# Tuning a nanobody against a HigA antitoxin

The target is a bacterial HigA family addiction module antitoxin: MRISQYQLAKAINVPARRINEIVHGKRAVTPDTGLRLSRYFGLSERFWLNLQMQYDLEVTKDSLQERLDSEVKPLSCHHSKWI

The starting binder was a 125-residue nanobody: QVQLVETGGGLVQAGGSLRLSCAASGRTFSKYDMAWFRQAPGTEREFVALILPSGYALYADSVKGRFVISRDNDKNMAYLQMNSLKSEDTAIYYCGAGSGGLRSLIQFFFGGSYWGQGTQVTVSS

A model of the two together, with the target as the first chain:
Amino acid sequence: MRISQYQLAKAINVPARRINEIVHGKRAVTPDTGLRLSRYFGLSERFWLNLQMQYDLEVTKDSLQERLDSEVKPLSCHHSKWI
Amino acid sequence: QVQLVETGGGLVQAGGSLRLSCAASGRTFSKYDMAWFRQAPGTEREFVALILPSGYALYADSVKGRFVISRDNDKNMAYLQMNSLKSEDTAIYYCGAGSGGLRSLIQFFFGGSYWGQGTQVTVSS
Repeated sequence: MRISQYQLAKAINVPARRINEIVHGKRAVTPDTGLRLSRYFGLSERFWLNLQMQYDLEVTKDSLQERLDSEVKPLSCHHSKWI
Repeated sequence: QVQLVETGGGLVQAGGSLRLSCAASGRTFSKYDMAWFRQAPGTEREFVALILPSGYALYADSVKGRFVISRDNDKNMAYLQMNSLKSEDTAIYYCGAGSGGLRSLIQFFFGGSYWGQGTQVTVSS
């Protein structure tokens, strides 16, 4: 892999700052940018958004996982009448 | 730093299977995203598969359903099980390691990651 962030930005017609911010975690990949990246790299149209969603979920679970049970109860655990 | 060594390449008939292995040295293997790329002569490296520390995997469309990436964090190993091989799968296969998930995935494409020396896979018709 030998393409720079600048060369990628030019190739997919986005501002170079957008690529830099995505790489540094300051900007999410939008559907627009995801489609451009997928077309350029020959990947499926959902590739980048699926990966972003999975990564963000895993990072969030690492920080929240132990507290999730205590902070949020499933609807079935609120001792309400049955649904 | 991490050093990566690919093994398991070889000559196989079309329709056959191979399993590639990637041995990693380093203390933080369990934190790396692991990827396989491949390169045929005269072409750019092509993405094959990626696996996150959690085991979540993504594949190029050309290999989906035929290849399976996996990892063993206890042994510092990543694997690529290649089934139903085709002549167009002939390439040098490279194992890569990166960190930061999606946001660093672009760096797999730009050389901001660690790579092995590669292992040759040749599929005869």

The site combined a largely hydrophobic helical surface (target L8, V23, F41, F47, W48, L51 and Y55) with polar Q54 and E58 and the N-terminal loop around I3. The nanobody met it mainly through CDR2 and CDR3. Numbering is sequential along each chain, not an antibody scheme.

Nothing was measured in a lab: all structures and outcomes here were computed.

## 1. G101M and R103Q

Predicted affinity held steady against the starting design. In CDR3, M101 only grazed target Y55, as glycine had, while Q103 kept arginine's contact with target V23 but lost G25. The long methionine found little to do, and neither change was kept.

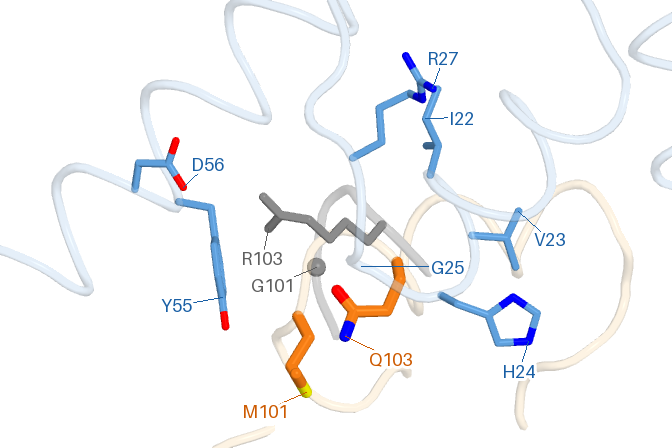
G101M and R103Q near target V23, G25 and Y55, with old side chains gray, new ones orange and target residues blue. Each close-up shows one of several predicted models, with close polar atoms joined by dashes; some don't hold up in repeat predictions, and the text doesn't count them.

## 2. L50P and L52Y

This CDR2 pair left predicted affinity about the same. Both leucines had rested against target L51. P50 added target F47, and Y52 hydrogen-bonded to the L51 backbone while reaching Q54 and Y55. CDR3 meanwhile lost contacts with target F47 and V23, which may have offset those gains. The starting design remained the current lead.

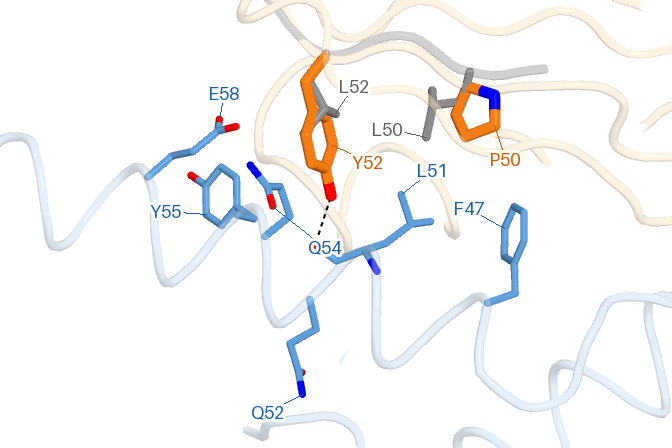
L50P and L52Y beside target F47, L51, Q54 and Y55.

## 3. L105I and F110L

Predicted affinity rose, and this mutant became the current lead. In CDR3, I105 stayed against target W48 and L51 but traded F47 for Y55. L110 retained phenylalanine's contacts with target I3 and L8, gave up S4, and formed a backbone-to-backbone hydrogen bond with I3. Binder D33, in CDR1, also gained a hydrogen bond to target Y55.

The smaller leucine may have let the two backbones approach, though this mutant alone could not divide the credit.

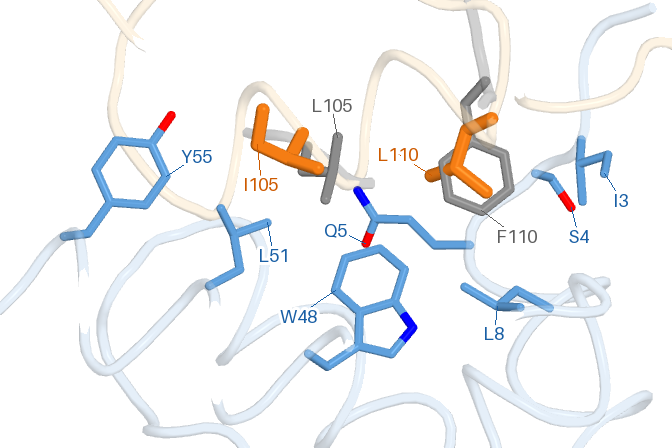
L105I and F110L among target I3, L8, W48, L51 and Y55.

## 4. Y56P

This CDR2 change was predicted to impair binding and was dropped. Proline still touched target Q54, as tyrosine had, but binder L50 lost its contact with target F47. Proline restricts the backbone and offers far less surface than an aromatic ring, so either effect could have been responsible.

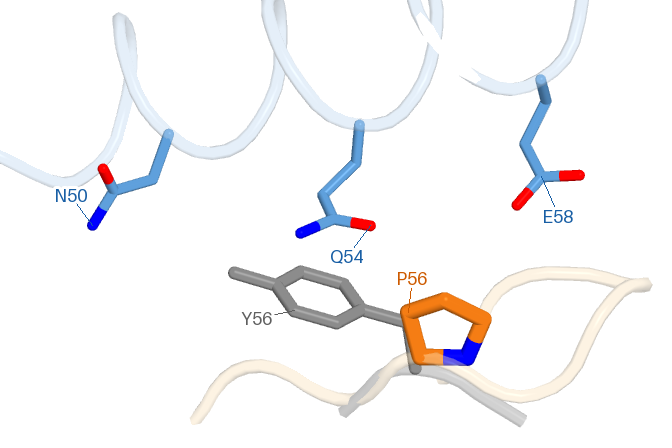
Y56P near target N50, Q54 and E58.

## 5. L102S

Predicted affinity was essentially unchanged, so the current lead kept its leucine. That CDR3 side chain had lain against target W48, L51 and Q52, whereas serine made no lasting contact. Even the bond from binder D33 to target Y55 disappeared. The contacts do not explain this tolerance, and a well-connected residue is not always essential.

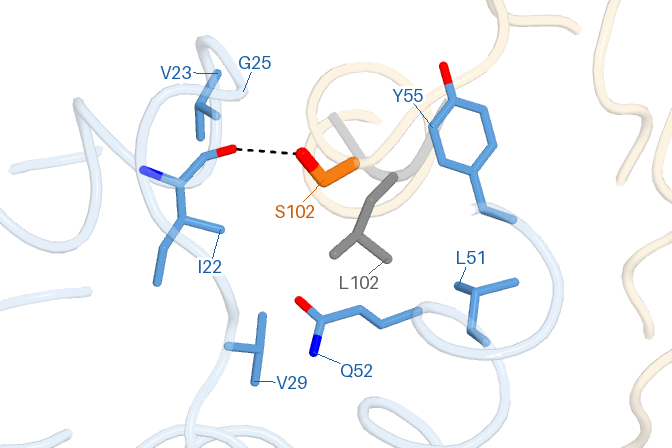
L102S near target V29, L51, Q52 and Y55.

## 6. R103G

Predicted affinity increased, and G103 was carried forward. Arginine had leaned on target V23, while glycine merely brushed I22 and V23, so added contact was not the reason. Since glutamine had brought no gain in mutant 1, alongside G101M, removing the charge may not be the whole story. Glycine perhaps gave CDR3 useful room or backbone freedom.

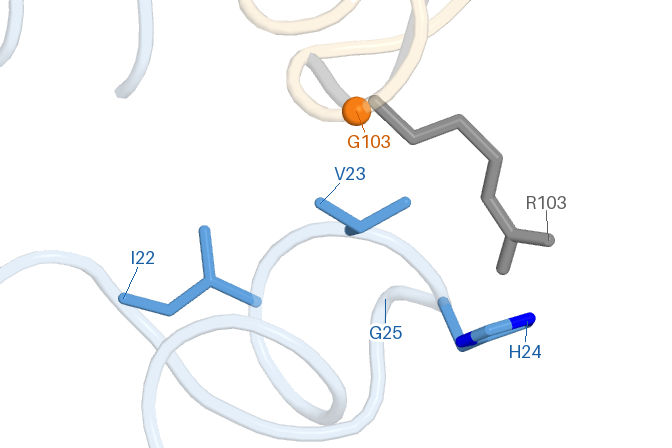
R103G next to target I22, V23, H24 and G25.

## 7. S54T and F109R

Predicted affinity fell, and the pair was discarded. In CDR2, S54 had hydrogen-bonded to target E58, but threonine held no stable contact despite its own hydroxyl. In CDR3, F109 had nestled among target F41, L43, F47 and W48, of which arginine retained only F41. The nanobody also shifted on the target.

A charged side chain is a poor match for such an oily cluster, although either change could have contributed.

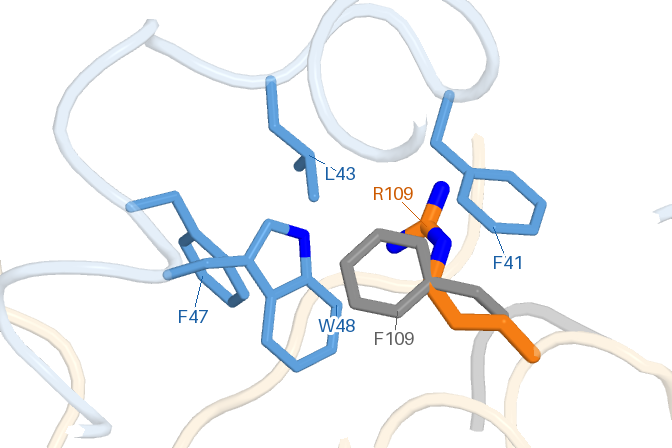
F109R against target F41, L43, F47 and W48.

## 8. L110F

Restoring the original phenylalanine decreased predicted affinity, so leucine stayed. The ring touched target I3, Q5 and L8, but the backbone hydrogen bond to I3 vanished, and binder I106 lost contact with target V23. This single change supported the reading of mutant 3: phenylalanine seemed too bulky to allow the backbone pairing.

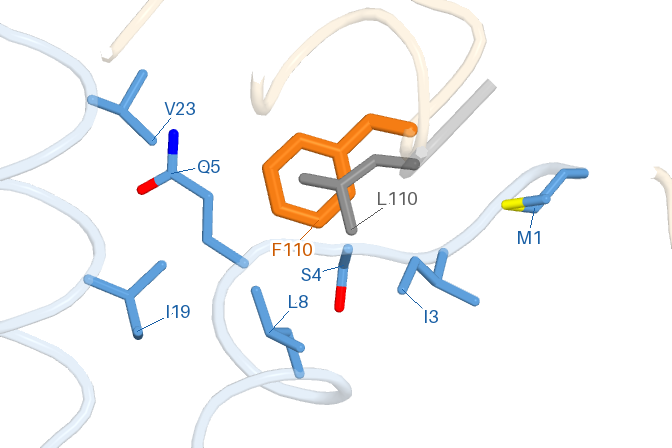
L110F near target I3, Q5, L8 and V23.

## 9. S54A and L110F

Predicted affinity fell sharply, leaving the current lead in place. F110 again lacked the bond to target I3, this time touching I3, L8 and F41. Alanine, with no hydroxyl, could not replace the serine's hydrogen bond to target E58. The drop exceeded that of L110F alone on the same lead, suggesting that S54 made its own contribution.

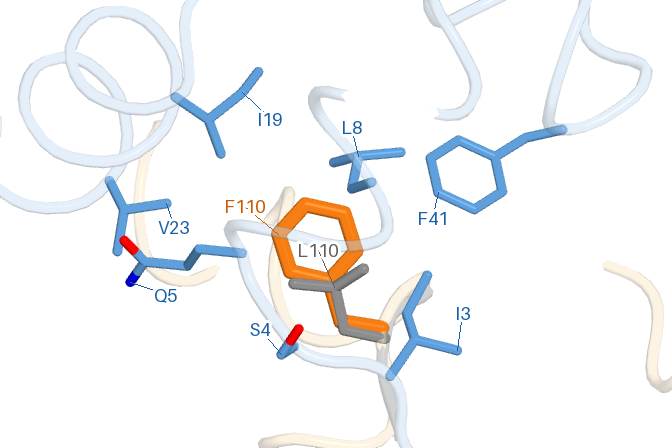
L110F, from the pair with S54A, near target I3, L8 and F41.

## 10. L110N

This change was predicted to impair binding severely and was not kept. Asparagine preserved the backbone bond and contact with target I3 but lost L8. It is close to leucine in size yet polar, so the hydrogen bond alone was apparently insufficient. Taken with phenylalanine, this pointed to a need for a medium-sized hydrophobic side chain.

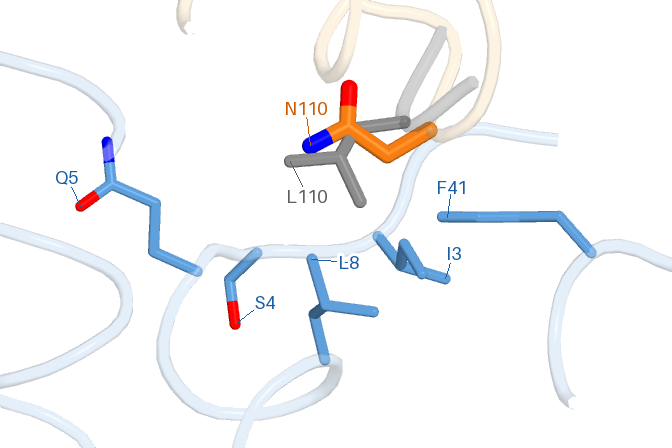
L110N beside target I3 and L8.

## 11. G101S

Predicted affinity hardly moved, and glycine remained. In the current lead, G101 hydrogen-bonded to target Y55 through its backbone, and serine did the same. A main-chain bond needs no particular side chain, which probably explains why this small addition was tolerated.

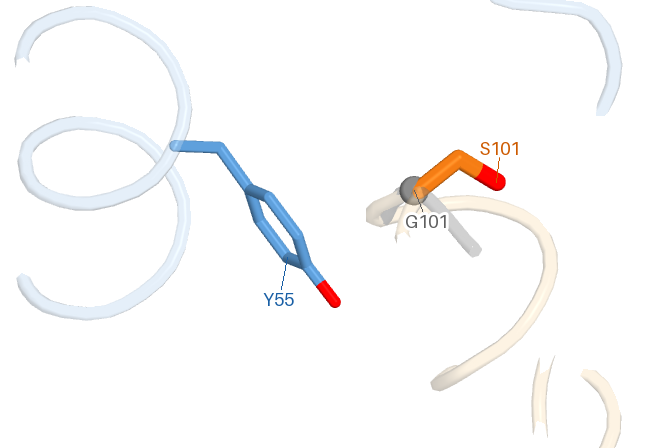
G101S next to target Y55.

## 12. I105L and I106L

Predicted affinity decreased, so both CDR3 isoleucines stayed. L105 kept target L51 and Y55 but lost W48. L106 added target L8 and F41 to the V23 and W48 that isoleucine had touched, yet this wider reach did not rescue the pair. Branching close to the backbone may suit this stretch better, though the two positions were not separated.

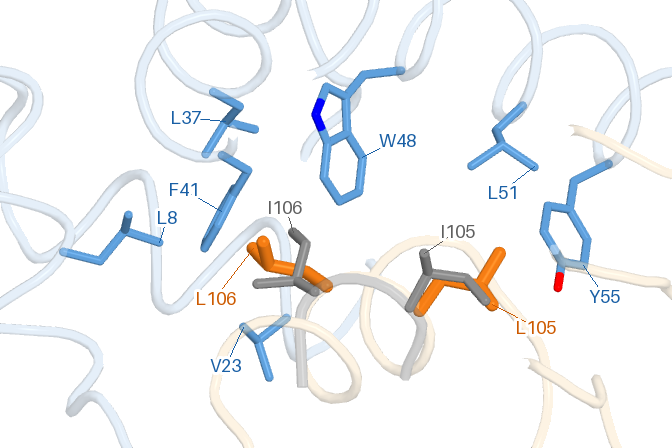
I105L and I106L among target L8, V23, F41, W48, L51 and Y55.

## 13. L58M and I105T

Together these were predicted to improve binding, and the mutant became the current lead. In CDR2, M58 covered target F47 and L51, just as leucine had. T105 held on to target W48 and L51 while releasing Y55, and binder L50 gained contact with target L51.

Flexible methionine may have settled better on this surface, and threonine keeps isoleucine's branching in a smaller side chain. The contacts alone did not reveal which change mattered.

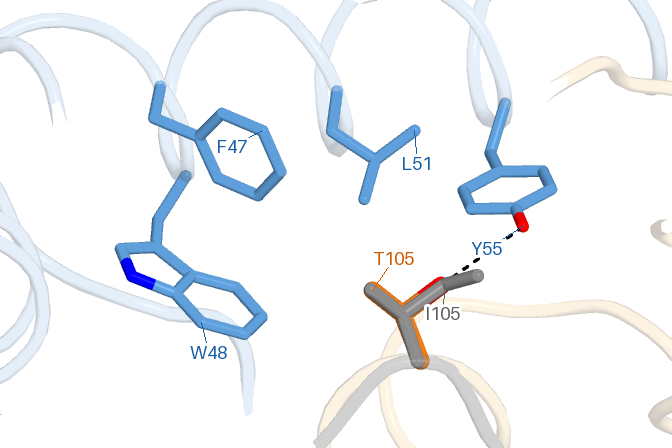
I105T near target F47, W48, L51 and Y55.

## 14. G101P and S104F

Predicted affinity fell steeply, and both CDR3 changes were dropped. P101 touched target L51 and Y55 but lost glycine's backbone bond to Y55. F104, like the serine before it, found no consistent partner. Binder D33 and L52 also let go of target Y55, and T105 of L51.

Proline lacks a backbone NH and may have distorted the loop, but a cost from the added phenylalanine could not be excluded.

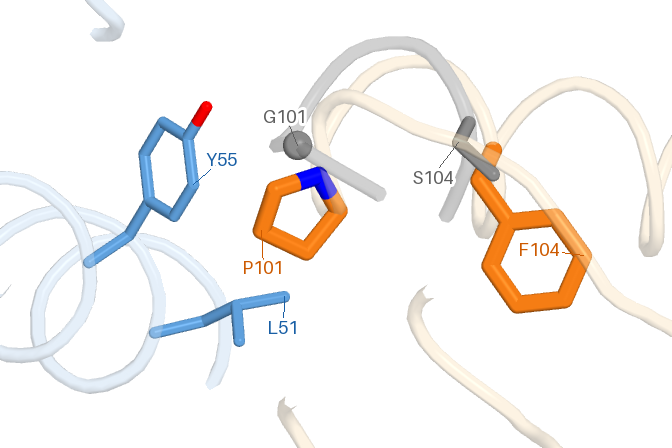
G101P and S104F with target L51 and Y55.

## 15. M58A and G112P

This pair lowered predicted affinity and was set aside. A58 still reached target F47 but no longer L51, and binder S54 lost its hydrogen bond to target E58. In CDR3, P112 only skimmed target R2, as glycine had. Thinner hydrophobic coverage was a plausible cause, as was a stiffer loop.

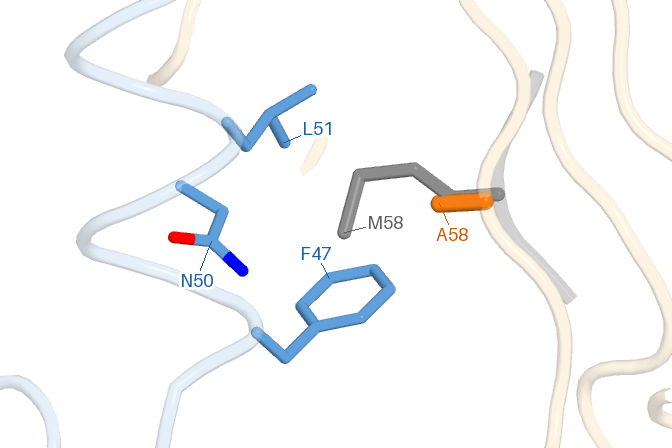
M58A near target F47, N50 and L51.

## 16. M58L and Q107P

Predicted affinity decreased greatly, and the current lead stood. L58 touched the same target F47 and L51 as methionine. In CDR3, Q107 had made only glancing contact with target Q5 and V23, and proline made none that persisted.

Such small contact differences do not explain the drop. Leucine had served at 58 in earlier leads, so backbone strain from proline is the likelier cause, though it was never tested alone.

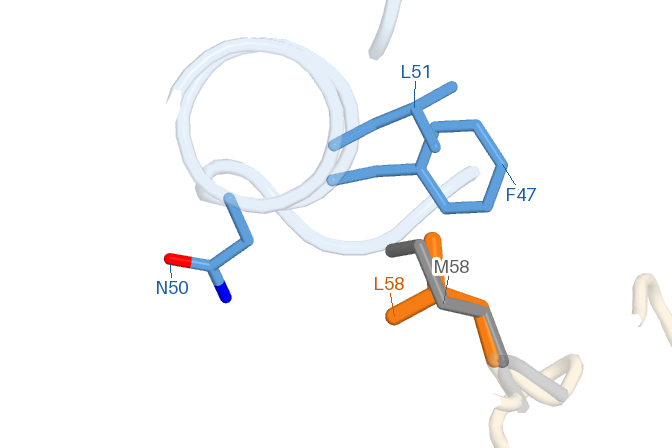
M58L near target F47, N50 and L51.

## The final design

The best design was mutant 13, carrying L58M, R103G, L105T and F110L relative to the start: QVQLVETGGGLVQAGGSLRLSCAASGRTFSKYDMAWFRQAPGTEREFVALILPSGYAMYADSVKGRFVISRDNDKNMAYLQMNSLKSEDTAIYYCGAGSGGLGSTIQFFLGGSYWGQGTQVTVSS

Its predicted affinity was far higher than the starting nanobody's, and its interface was modelled with confidence.

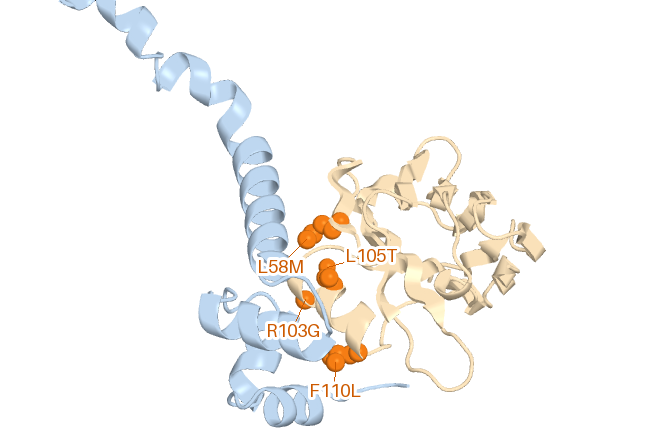
The final complex, with the target pale blue, the binder pale orange and the side chains that differ from the start as orange spheres.

## What this target wants

The predictions favor hydrophobic coverage of the target's aromatic surface: binder F109 among target F41, L43, F47 and W48, I106 against V23 and W48, and M58 across F47 and L51. A compact, branched residue such as threonine suits binder position 105, beside target W48 and L51.

The clearest preference is leucine at binder 110, which reaches target L8 while allowing backbone pairing with I3. The models also favor glycine at binder 103, S54 bonding to target E58, and Y56 against target Q54. Binder 101 accepts glycine or serine for its backbone bond to target Y55, and 102 tolerates losing its leucine.

They argue against phenylalanine or asparagine at binder 110 and proline at 56. Arginine at 109 and prolines at 101, 107 and 112 also look risky, although each was tested only alongside another change.